# Antibody mutations at a mixed polar and hydrophobic site on a Fusarium protein

The site posed a problem of mixed chemistry: hydrophobic side chains, which favor burial, lay beside charged groups and loop backbone, which need polar partners once water is displaced. The target was a protein sequence encoded on chromosome 3 of a member of the Fusarium sambucinum species complex, and the binder was an antibody Fv. Every structure and binding outcome described here was computed rather than measured.

Target: MPTTSGTVSSFDGGNKITATFVVDGVQCTFNGSFDPPVGDFNSYDAKLDYSDIKQLTTQREFRGKVSSQNLIIDTNNGAKITSHSDKPISPVSQFSGRGSWEHS

Starting design: VH: EVQLVESGGGLVQPGGSLRLSCAASGFTISSYTMVWVRQAPGKGLEWVAFIAGSGPRTYYADTMKGRFTISRDNSKNTLYLQMNSLRAEDTAVYYCTRLDDKTLILDVWGQGTLVTVSS VL: DIQMTQSPSSLSASVGDRVTITCSASSSIKNVYWYQQKPGKSPKPWIYRTSNLASGVPSRFSGSGSGTDFTLTISSLQPEDFATYYCQHRSLLSRTFGQGTKVEIK

Folding the sequences together gives this model.
């Protein structure tokens, strides 16, 4: 199962996510919204696990959970983002959301 | 000093085959996405194929699909393009190039090797 | 696939002129990459991620744009800027170039 490293940021009061990875020489950015908000943070050691590059396209729903400084996001089509934030993400919660992949 | 040198071009009849080589020095090709780009005489740049990192993932432009195979030999630090079922429209200078992992631009280019497909 | 269309196909301008080259995508994209190619030579990296100059590129060059429309601008054209300029978009499955813009010095 291919994996790549990148970054994850939460901003706008923890409402928004941007996650960035380089896959096969292409920058892939996932932009979306948390529901509920999770708090602002940055992570510089995020990992993206995927089985097919087509998982990294278009609009995807996601679910996940936060535990202290650990974030786990699963998209509805099987991609997984795990990250360790620069500060505690409070409160400990489960969440969902929707986002879109962009390539550059 | 980082360098790419293509070889293996030449004159070939339609339907024939040719294998291009690209010798790399000053860096390890398995650490980079490597790309073949071609340019027909008097025309623009056209991507042909690319190969990711050290892995088996390869990608081809639609017009080359099924006829061309990109590969590399890490022990020789060399990139290859196997071209089969060649057509007159495949006549071009073929460039080997490297994708920089920071800027994501094609930063190192060889001088190119000419492939002429003619009866 | 996203098509990249450059405009104009060629232009001729005087030393010192401001020159603008456009690159239009068939649908919205995040970034473009620019390359310079002189006759008989291999392409050179020029501008990455829309607006960042590659190493050794003179400051008279700039890049901008968003959505479907991107530009490369030369603020004061110099004789050594005679070349063809290519824009490029790429995705996970393709690496599409524009058709090129040839810049000639009067």
């Amino acid at each position: 199962m291919p994996t790549t490293s990148g970054t994850v940021s939460s901003f706008d009061g923890g409402n928004k996510i941007t996650a960035t990875f380089v896959v096969d020489g292409v920058q892939c950015t996932f932009n979306g919204s948390f529901d509920p908000p999770v708090g602002d943070f940055n992570s510089y050691d995020a990992k993206l696990d995927y089985s097919d590059i087509k998982q990294l396209t278009t609009q995807r729903e996601f679910r996940g959970k936060v535990s202290s400084q650990n974030l786990i996001i699963d998209t509805n089509n099987g991609a997984k983002i795990t990250s360790h934030s620069d500060k505690p993400i409070s409160p400990v919660s489960q969440f969902s959301g929707r986002g879109s992949w962009e390539h550059s | 000093e980082v360098q790419l040198v293509e070889s293996g071009g030449g004159l070939v009849q339609p339907g024939g085959s040719l294998r291009l080589s690209c010798a790399a020095s000053g860096f390890t090709i398995s650490s980079y996405t490597m790309v073949w780009v071609r340019q027909a005489p008097g025309k623009g740049l056209e991507w042909v194929a690319f190969i990711a990192g050290s892995g088996p993932r390869t990608y081809y432009a639609d017009t080359m699909k099924g006829r061309f195979t990109i590969s590399r030999d890490n022990s020789k630090n060399t990139l290859y393009l196997q071209m089969n079922s060649l057509r007159a429209e495949d006549t071009a200078v073929y460039y080997c190039t490297r994708l920089d992992d920071k800027t994501l631009i094609l930063d190192v280019w060889g001088q190119g090797t000419l492939v002429t497909v003619s009866s | 696939d996203i098509q990249m269309t450059q405009s104009p196909s060629s232009l001729s301008a005087s030393v010192g002129d401001r020159v603008t080259i456009t690159c239009s995508a068939s649908s919205s994209i995040k970034n473009v990459y620019w390359y310079q190619q002189k006759p008989g030579k291999s392409p050179k990296p020029w501008i990455y991620r829309t607006s960042n100059l590659a190493s050794g590129v003179p400051s008279r060059f700039s890049g901008s744009g968003s959505g479907t429309d991107f530009t490369l601008t030369i603020s004061s054209l110099q004789p050594e800027d005679f070349a063809t300029y290519y824009c490029q978009h790429r995705s996970l499955l393709s690496r599409t170039f524009g058709q090129g813009t040839k810049v000639e010095i009067k």

Residues were numbered sequentially along each chain, not by an antibody convention. Each design was compared with the baseline, the best design up to that point.

## 1. Light-chain Arg90 to Lys

Replacing Arg90 with Lys in CDR-L3 was expected to strengthen the complex. Arginine had only grazed target Gly25, His103 and Ser104, whereas lysine hydrogen-bonded to the Gly25 backbone. The compact amine probably suited this spot better than the broad guanidinium group. Although light-chain Lys30 lost its packing against target Ser104, the mutation entered the baseline.

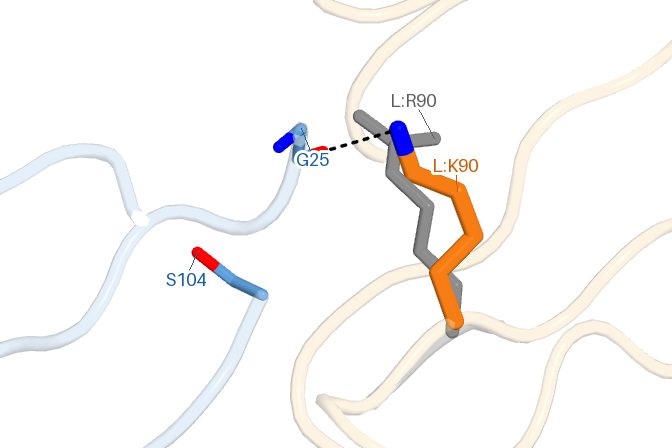
Light-chain Arg90 (gray) to Lys (orange) is shown with target Gly25 and Ser104 (blue). Dashes in these pictures mark polar contacts in a single prediction; the description keeps to bonds found in a majority of the models.

## 2. Light-chain Leu92 to Tyr

Predicted binding of the Leu92 to Tyr variant, in CDR-L3, was about level with the baseline. Leucine had rested against target Val23, Val26, Cys28, Ile53, Leu56 and His103. Tyrosine kept Ile53 and His103, exchanged the rest for Lys54 and Thr57, and made a backbone hydrogen bond to His103. The new contacts may have offset the lost hydrophobic packing, and leucine stayed.

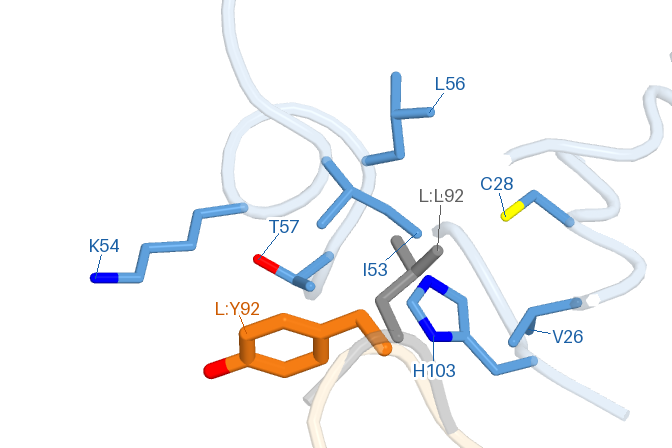
Light-chain Leu92 to Tyr is shown with target Val26, Cys28, Ile53, Lys54, Leu56, Thr57 and His103.

## 3. Light-chain Tyr33 to Leu

With Tyr33 changed to Leu in CDR-L1, the target was predicted to be held about equally tightly. Tyrosine had brushed target Ser104, and leucine made no lasting contact. Light-chain Lys90 gained a hydrogen bond to the Ser104 backbone, while light-chain Lys30 stopped packing against target Glu102. These shifts possibly balanced, and tyrosine was retained.

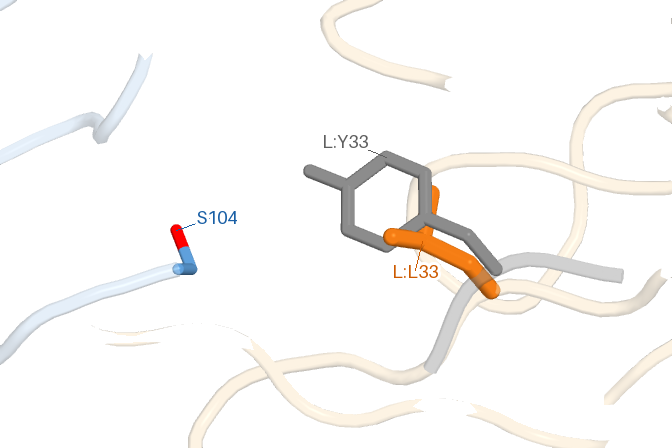
Light-chain Tyr33 to Leu is shown with target Ser104.

## 4. Light-chain Lys90 to Ile

Lys90 to Ile in CDR-L3 was expected to weaken the complex greatly and was discarded. No reliable binding geometry emerged. Isoleucine's side chain cannot reproduce lysine's hydrogen bond to target Gly25, which plausibly contributed.

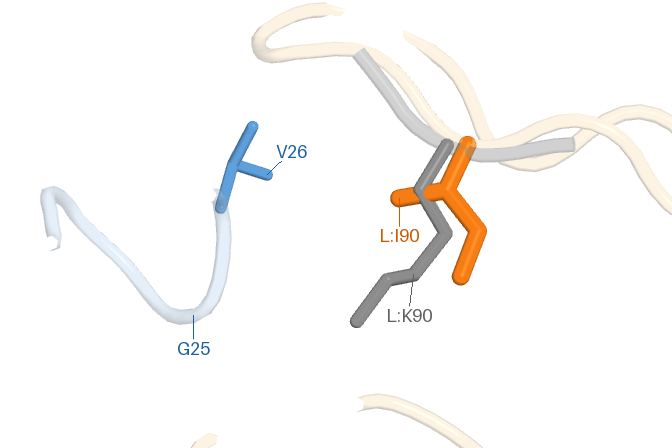
Light-chain Lys90 to Ile is shown with target Gly25 and Val26.

## 5. Light-chain Leu93 to Gly

For Leu93 to Gly in CDR-L3, computed binding roughly matched the baseline. Leucine's contact with target Ile53 disappeared, heavy-chain Tyr59 gained packing against target Asp24, and light-chain Lys30 shifted its packing from target Glu102 to Ser104. Leucine's contribution seemed small or replaceable, but the baseline was left unchanged.

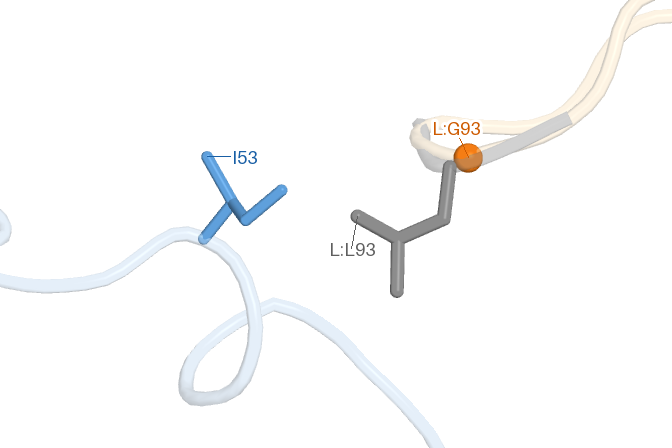
Light-chain Leu93 to Gly is shown with target Ile53.

## 6. Heavy-chain Arg57 to His

With His in place of Arg57 in CDR-H2, the target was predicted to be held more weakly. Arginine had formed a salt bridge with target Asp24 and a hydrogen bond to target Tyr50. The variant's placement was uncertain, but histidine, shorter and mostly neutral, would probably replace these interactions poorly. Arginine stayed.

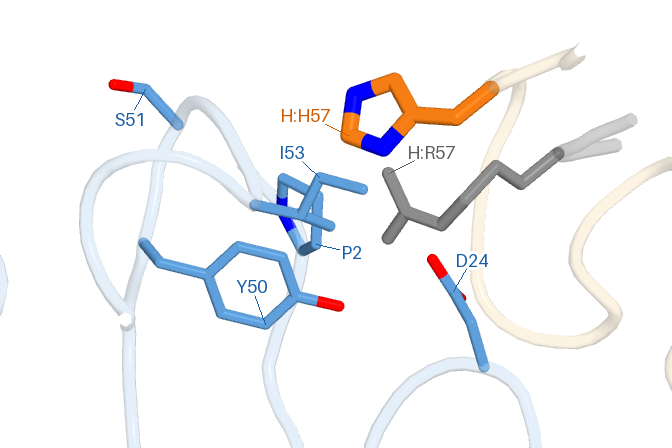
Heavy-chain Arg57 to His is shown with target Pro2, Asp24, Tyr50, Ser51 and Ile53.

## 7. Light-chain Asn31 to Pro

Asn31 to Pro in CDR-L1 was expected to weaken the complex severely and was not kept. Asparagine had lain against target Ser104, and the variant gave no dependable structure of the complex. Proline restricts the backbone and removes an amide hydrogen, so it may have distorted the loop.

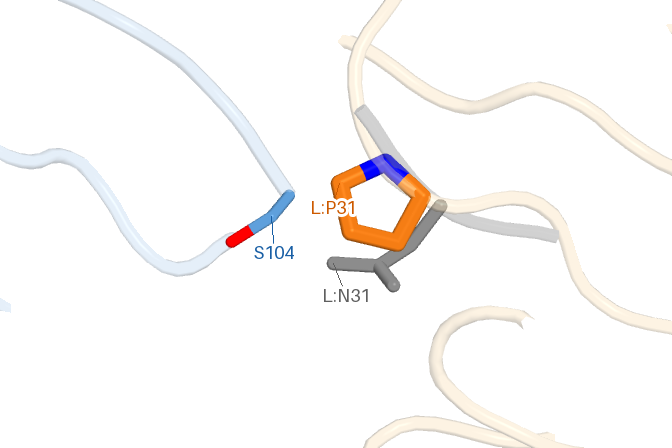
Light-chain Asn31 to Pro is shown with target Ser104.

## 8. Light-chain Ser91 to Leu

Modelled binding of the Ser91 to Leu variant, in CDR-L3, fell below the baseline. Serine had sat against target His103, where the larger leucine may not have fitted, although the variant's geometry was too uncertain to confirm crowding. Serine was retained.

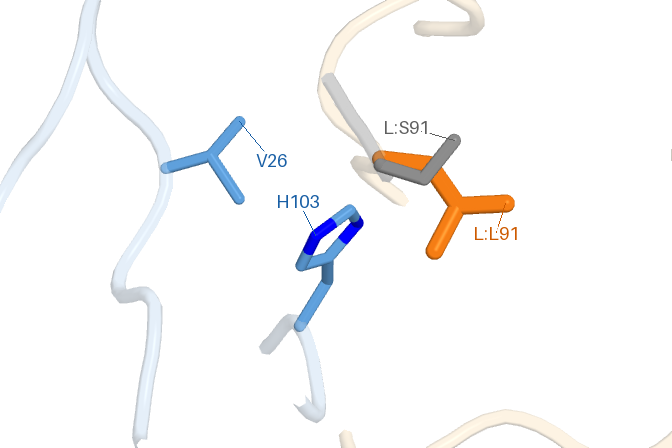
Light-chain Ser91 to Leu is shown with target Val26 and His103.

## 9. Heavy-chain Phe50 to Val

With Phe50 changed to Val in CDR-H2, the target was predicted to be held more tightly. Neither residue touched the target consistently, so direct contacts did not explain the gain. Elsewhere, heavy-chain Tyr59 and Leu104 gained packing against target Asp24 and Val22, respectively, and light-chain Lys30 moved its packing from target Glu102 to Ser104. Removing bulk may have let neighboring loops settle. Valine joined the baseline.

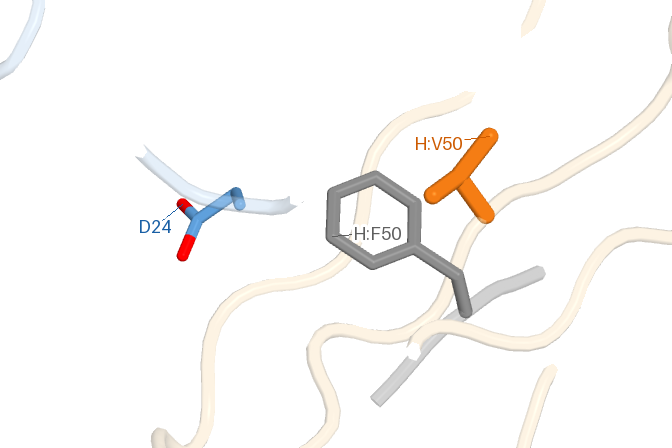
Heavy-chain Phe50 to Val is shown with target Asp24.

## 10. Light-chain Lys90 to Ser

Lys90 to Ser in CDR-L3 was expected to weaken the complex. Lysine had bonded to the target Gly25 backbone and packed against target Ser104, whereas serine only skimmed target Val26, His103 and Ser104. Polarity without reach appeared insufficient, and lysine stayed.

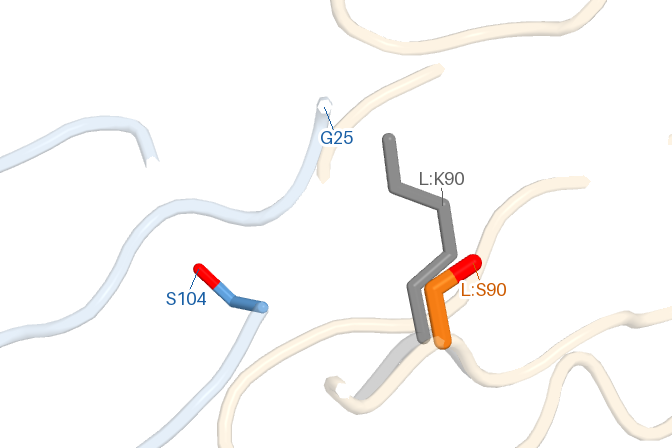
Light-chain Lys90 to Ser is shown with target Gly25 and Ser104.

## 11. Heavy-chain Leu104 to Gly

For Leu104 to Gly in CDR-H3, predicted binding showed a loss relative to the baseline. Leucine had covered target Val22 and Gln27, while glycine scarcely reached target Gly25. Heavy-chain Thr33 gained packing against target Asp24, and light-chain Lys90 traded target Ser104 for Val26. These adjustments apparently could not replace the missing nonpolar surface, and leucine was retained.

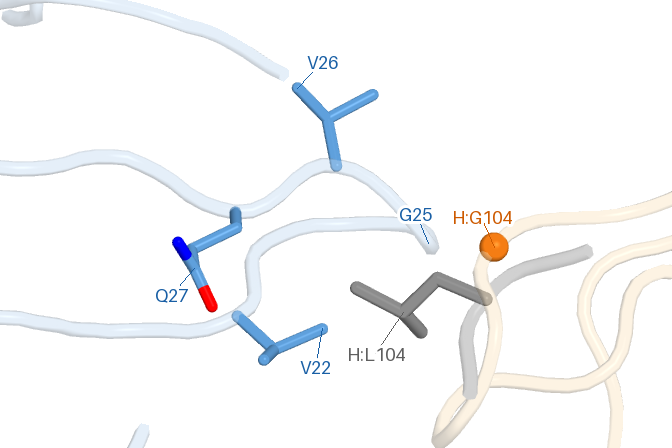
Heavy-chain Leu104 to Gly is shown with target Val22, Gly25, Val26 and Gln27.

## 12. Light-chain Leu93 to Phe

With Phe replacing Leu93 in CDR-L3, a tighter hold on the target was predicted. The ring kept leucine's contact with target Ile53 and extended to Lys54. Heavy-chain Arg57 gained packing against Ile53 as light-chain Leu92 lost it. Because glycine had roughly matched leucine here, the benefit probably came from surface that leucine did not reach. Phenylalanine was carried forward.

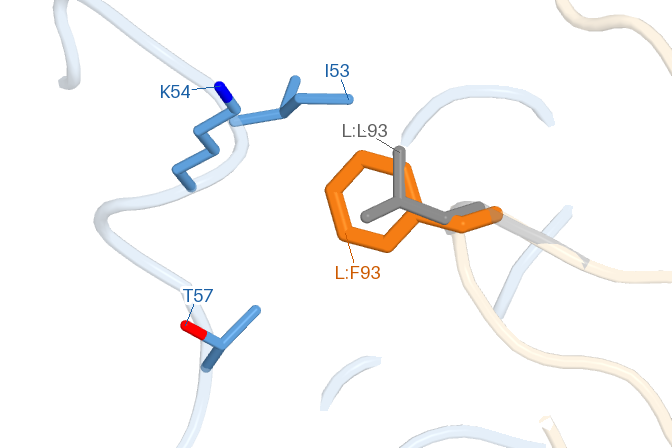
Light-chain Leu93 to Phe is shown with target Ile53, Lys54 and Thr57.

## 13. Heavy-chain Thr33 to Tyr

Thr33 to Tyr in CDR-H1 was expected to strengthen the complex. Threonine had made marginal contact with target Asp24 and Gly25. Tyrosine packed against both and hydrogen-bonded to the Asp24 backbone, and light-chain Leu92 regained target Ile53. These gains apparently outweighed the packing lost by heavy-chain Ala52 against Asp24 and by heavy-chain Arg57 against Asp24 and Ile53. Tyrosine entered the baseline.

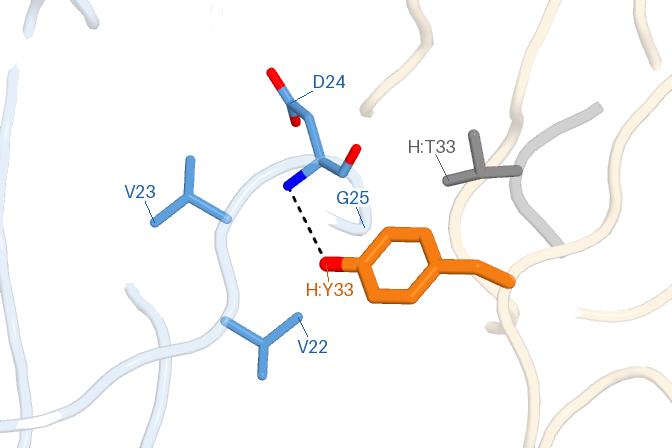
Heavy-chain Thr33 to Tyr is shown with target Val22, Val23, Asp24 and Gly25.

## 14. Light-chain Ser91 to Thr

Computed binding of the Ser91 to Thr variant, in CDR-L3, was near parity with the baseline. Both residues lay against target His103, although heavy-chain Arg57 lost packing against target Tyr50. The position seemed to tolerate an extra methyl group better than leucine's bulk. Serine stayed.

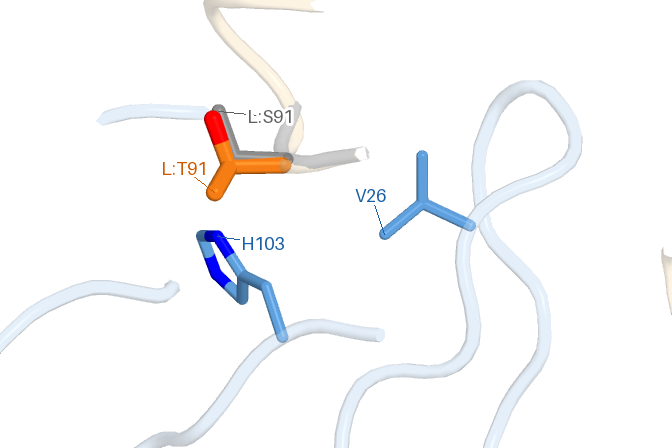
Light-chain Ser91 to Thr is shown with target Val26 and His103.

## 15. Light-chain Lys90 to Leu

With Lys90 changed to Leu in CDR-L3, a weaker hold was predicted. The hydrogen bond to target Gly25 gave way to glancing contacts with target Val26, His103 and Ser104, and light-chain Tyr33 lost its packing against Ser104. This again suggested the value of a well-placed amine, and lysine was retained.

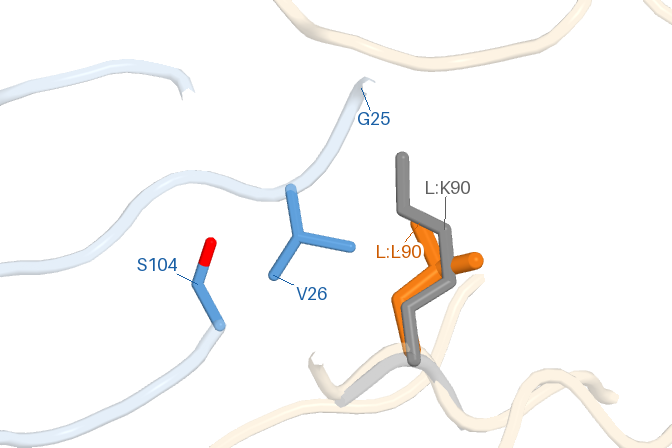
Light-chain Lys90 to Leu is shown with target Gly25, Val26 and Ser104.

## Resulting design and target preferences

Design 13 was the best overall and was predicted to bind far better than the start, with a confidently modelled interface. It combined light-chain Arg90 to Lys and Leu93 to Phe with heavy-chain Phe50 to Val and Thr33 to Tyr.

Final design: VH: EVQLVESGGGLVQPGGSLRLSCAASGFTISSYYMVWVRQAPGKGLEWVAVIAGSGPRTYYADTMKGRFTISRDNSKNTLYLQMNSLRAEDTAVYYCTRLDDKTLILDVWGQGTLVTVSS VL: DIQMTQSPSSLSASVGDRVTITCSASSSIKNVYWYQQKPGKSPKPWIYRTSNLASGVPSRFSGSGSGTDFTLTISSLQPEDFATYYCQHKSLFSRTFGQGTKVEIK

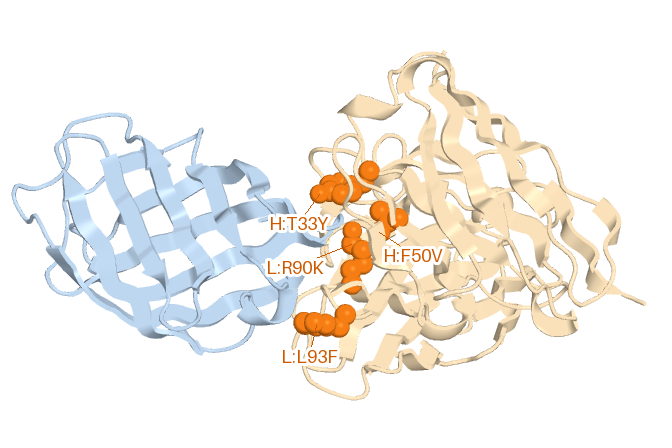
The final complex is shown with the target pale blue, the binder pale orange and the mutated side chains as orange spheres.

The predictions favored hydrogen-bond donors able to reach the target's Asp24–Gly25 loop: light-chain Lys90 and Arg95 and heavy-chain Tyr33 for its backbone, and heavy-chain Arg57 for its acidic side chain. Around this polar center they favored nonpolar bulk, with heavy-chain Leu104 against target Val22 and Gln27, and aromatic light-chain Phe93 against target Ile53, Lys54 and Thr57. Light-chain Leu92 covered the hydrophobic patch, though tyrosine served about as well, and light-chain Lys30 paired with target Glu102.

Smaller side chains were preferred at light-chain 91 (serine or threonine) and heavy-chain 50 (valine). The predictions argued against short or nonpolar replacements for light-chain Lys90, proline at light-chain 31, leucine at light-chain 91, histidine at heavy-chain 57 and glycine at heavy-chain 104.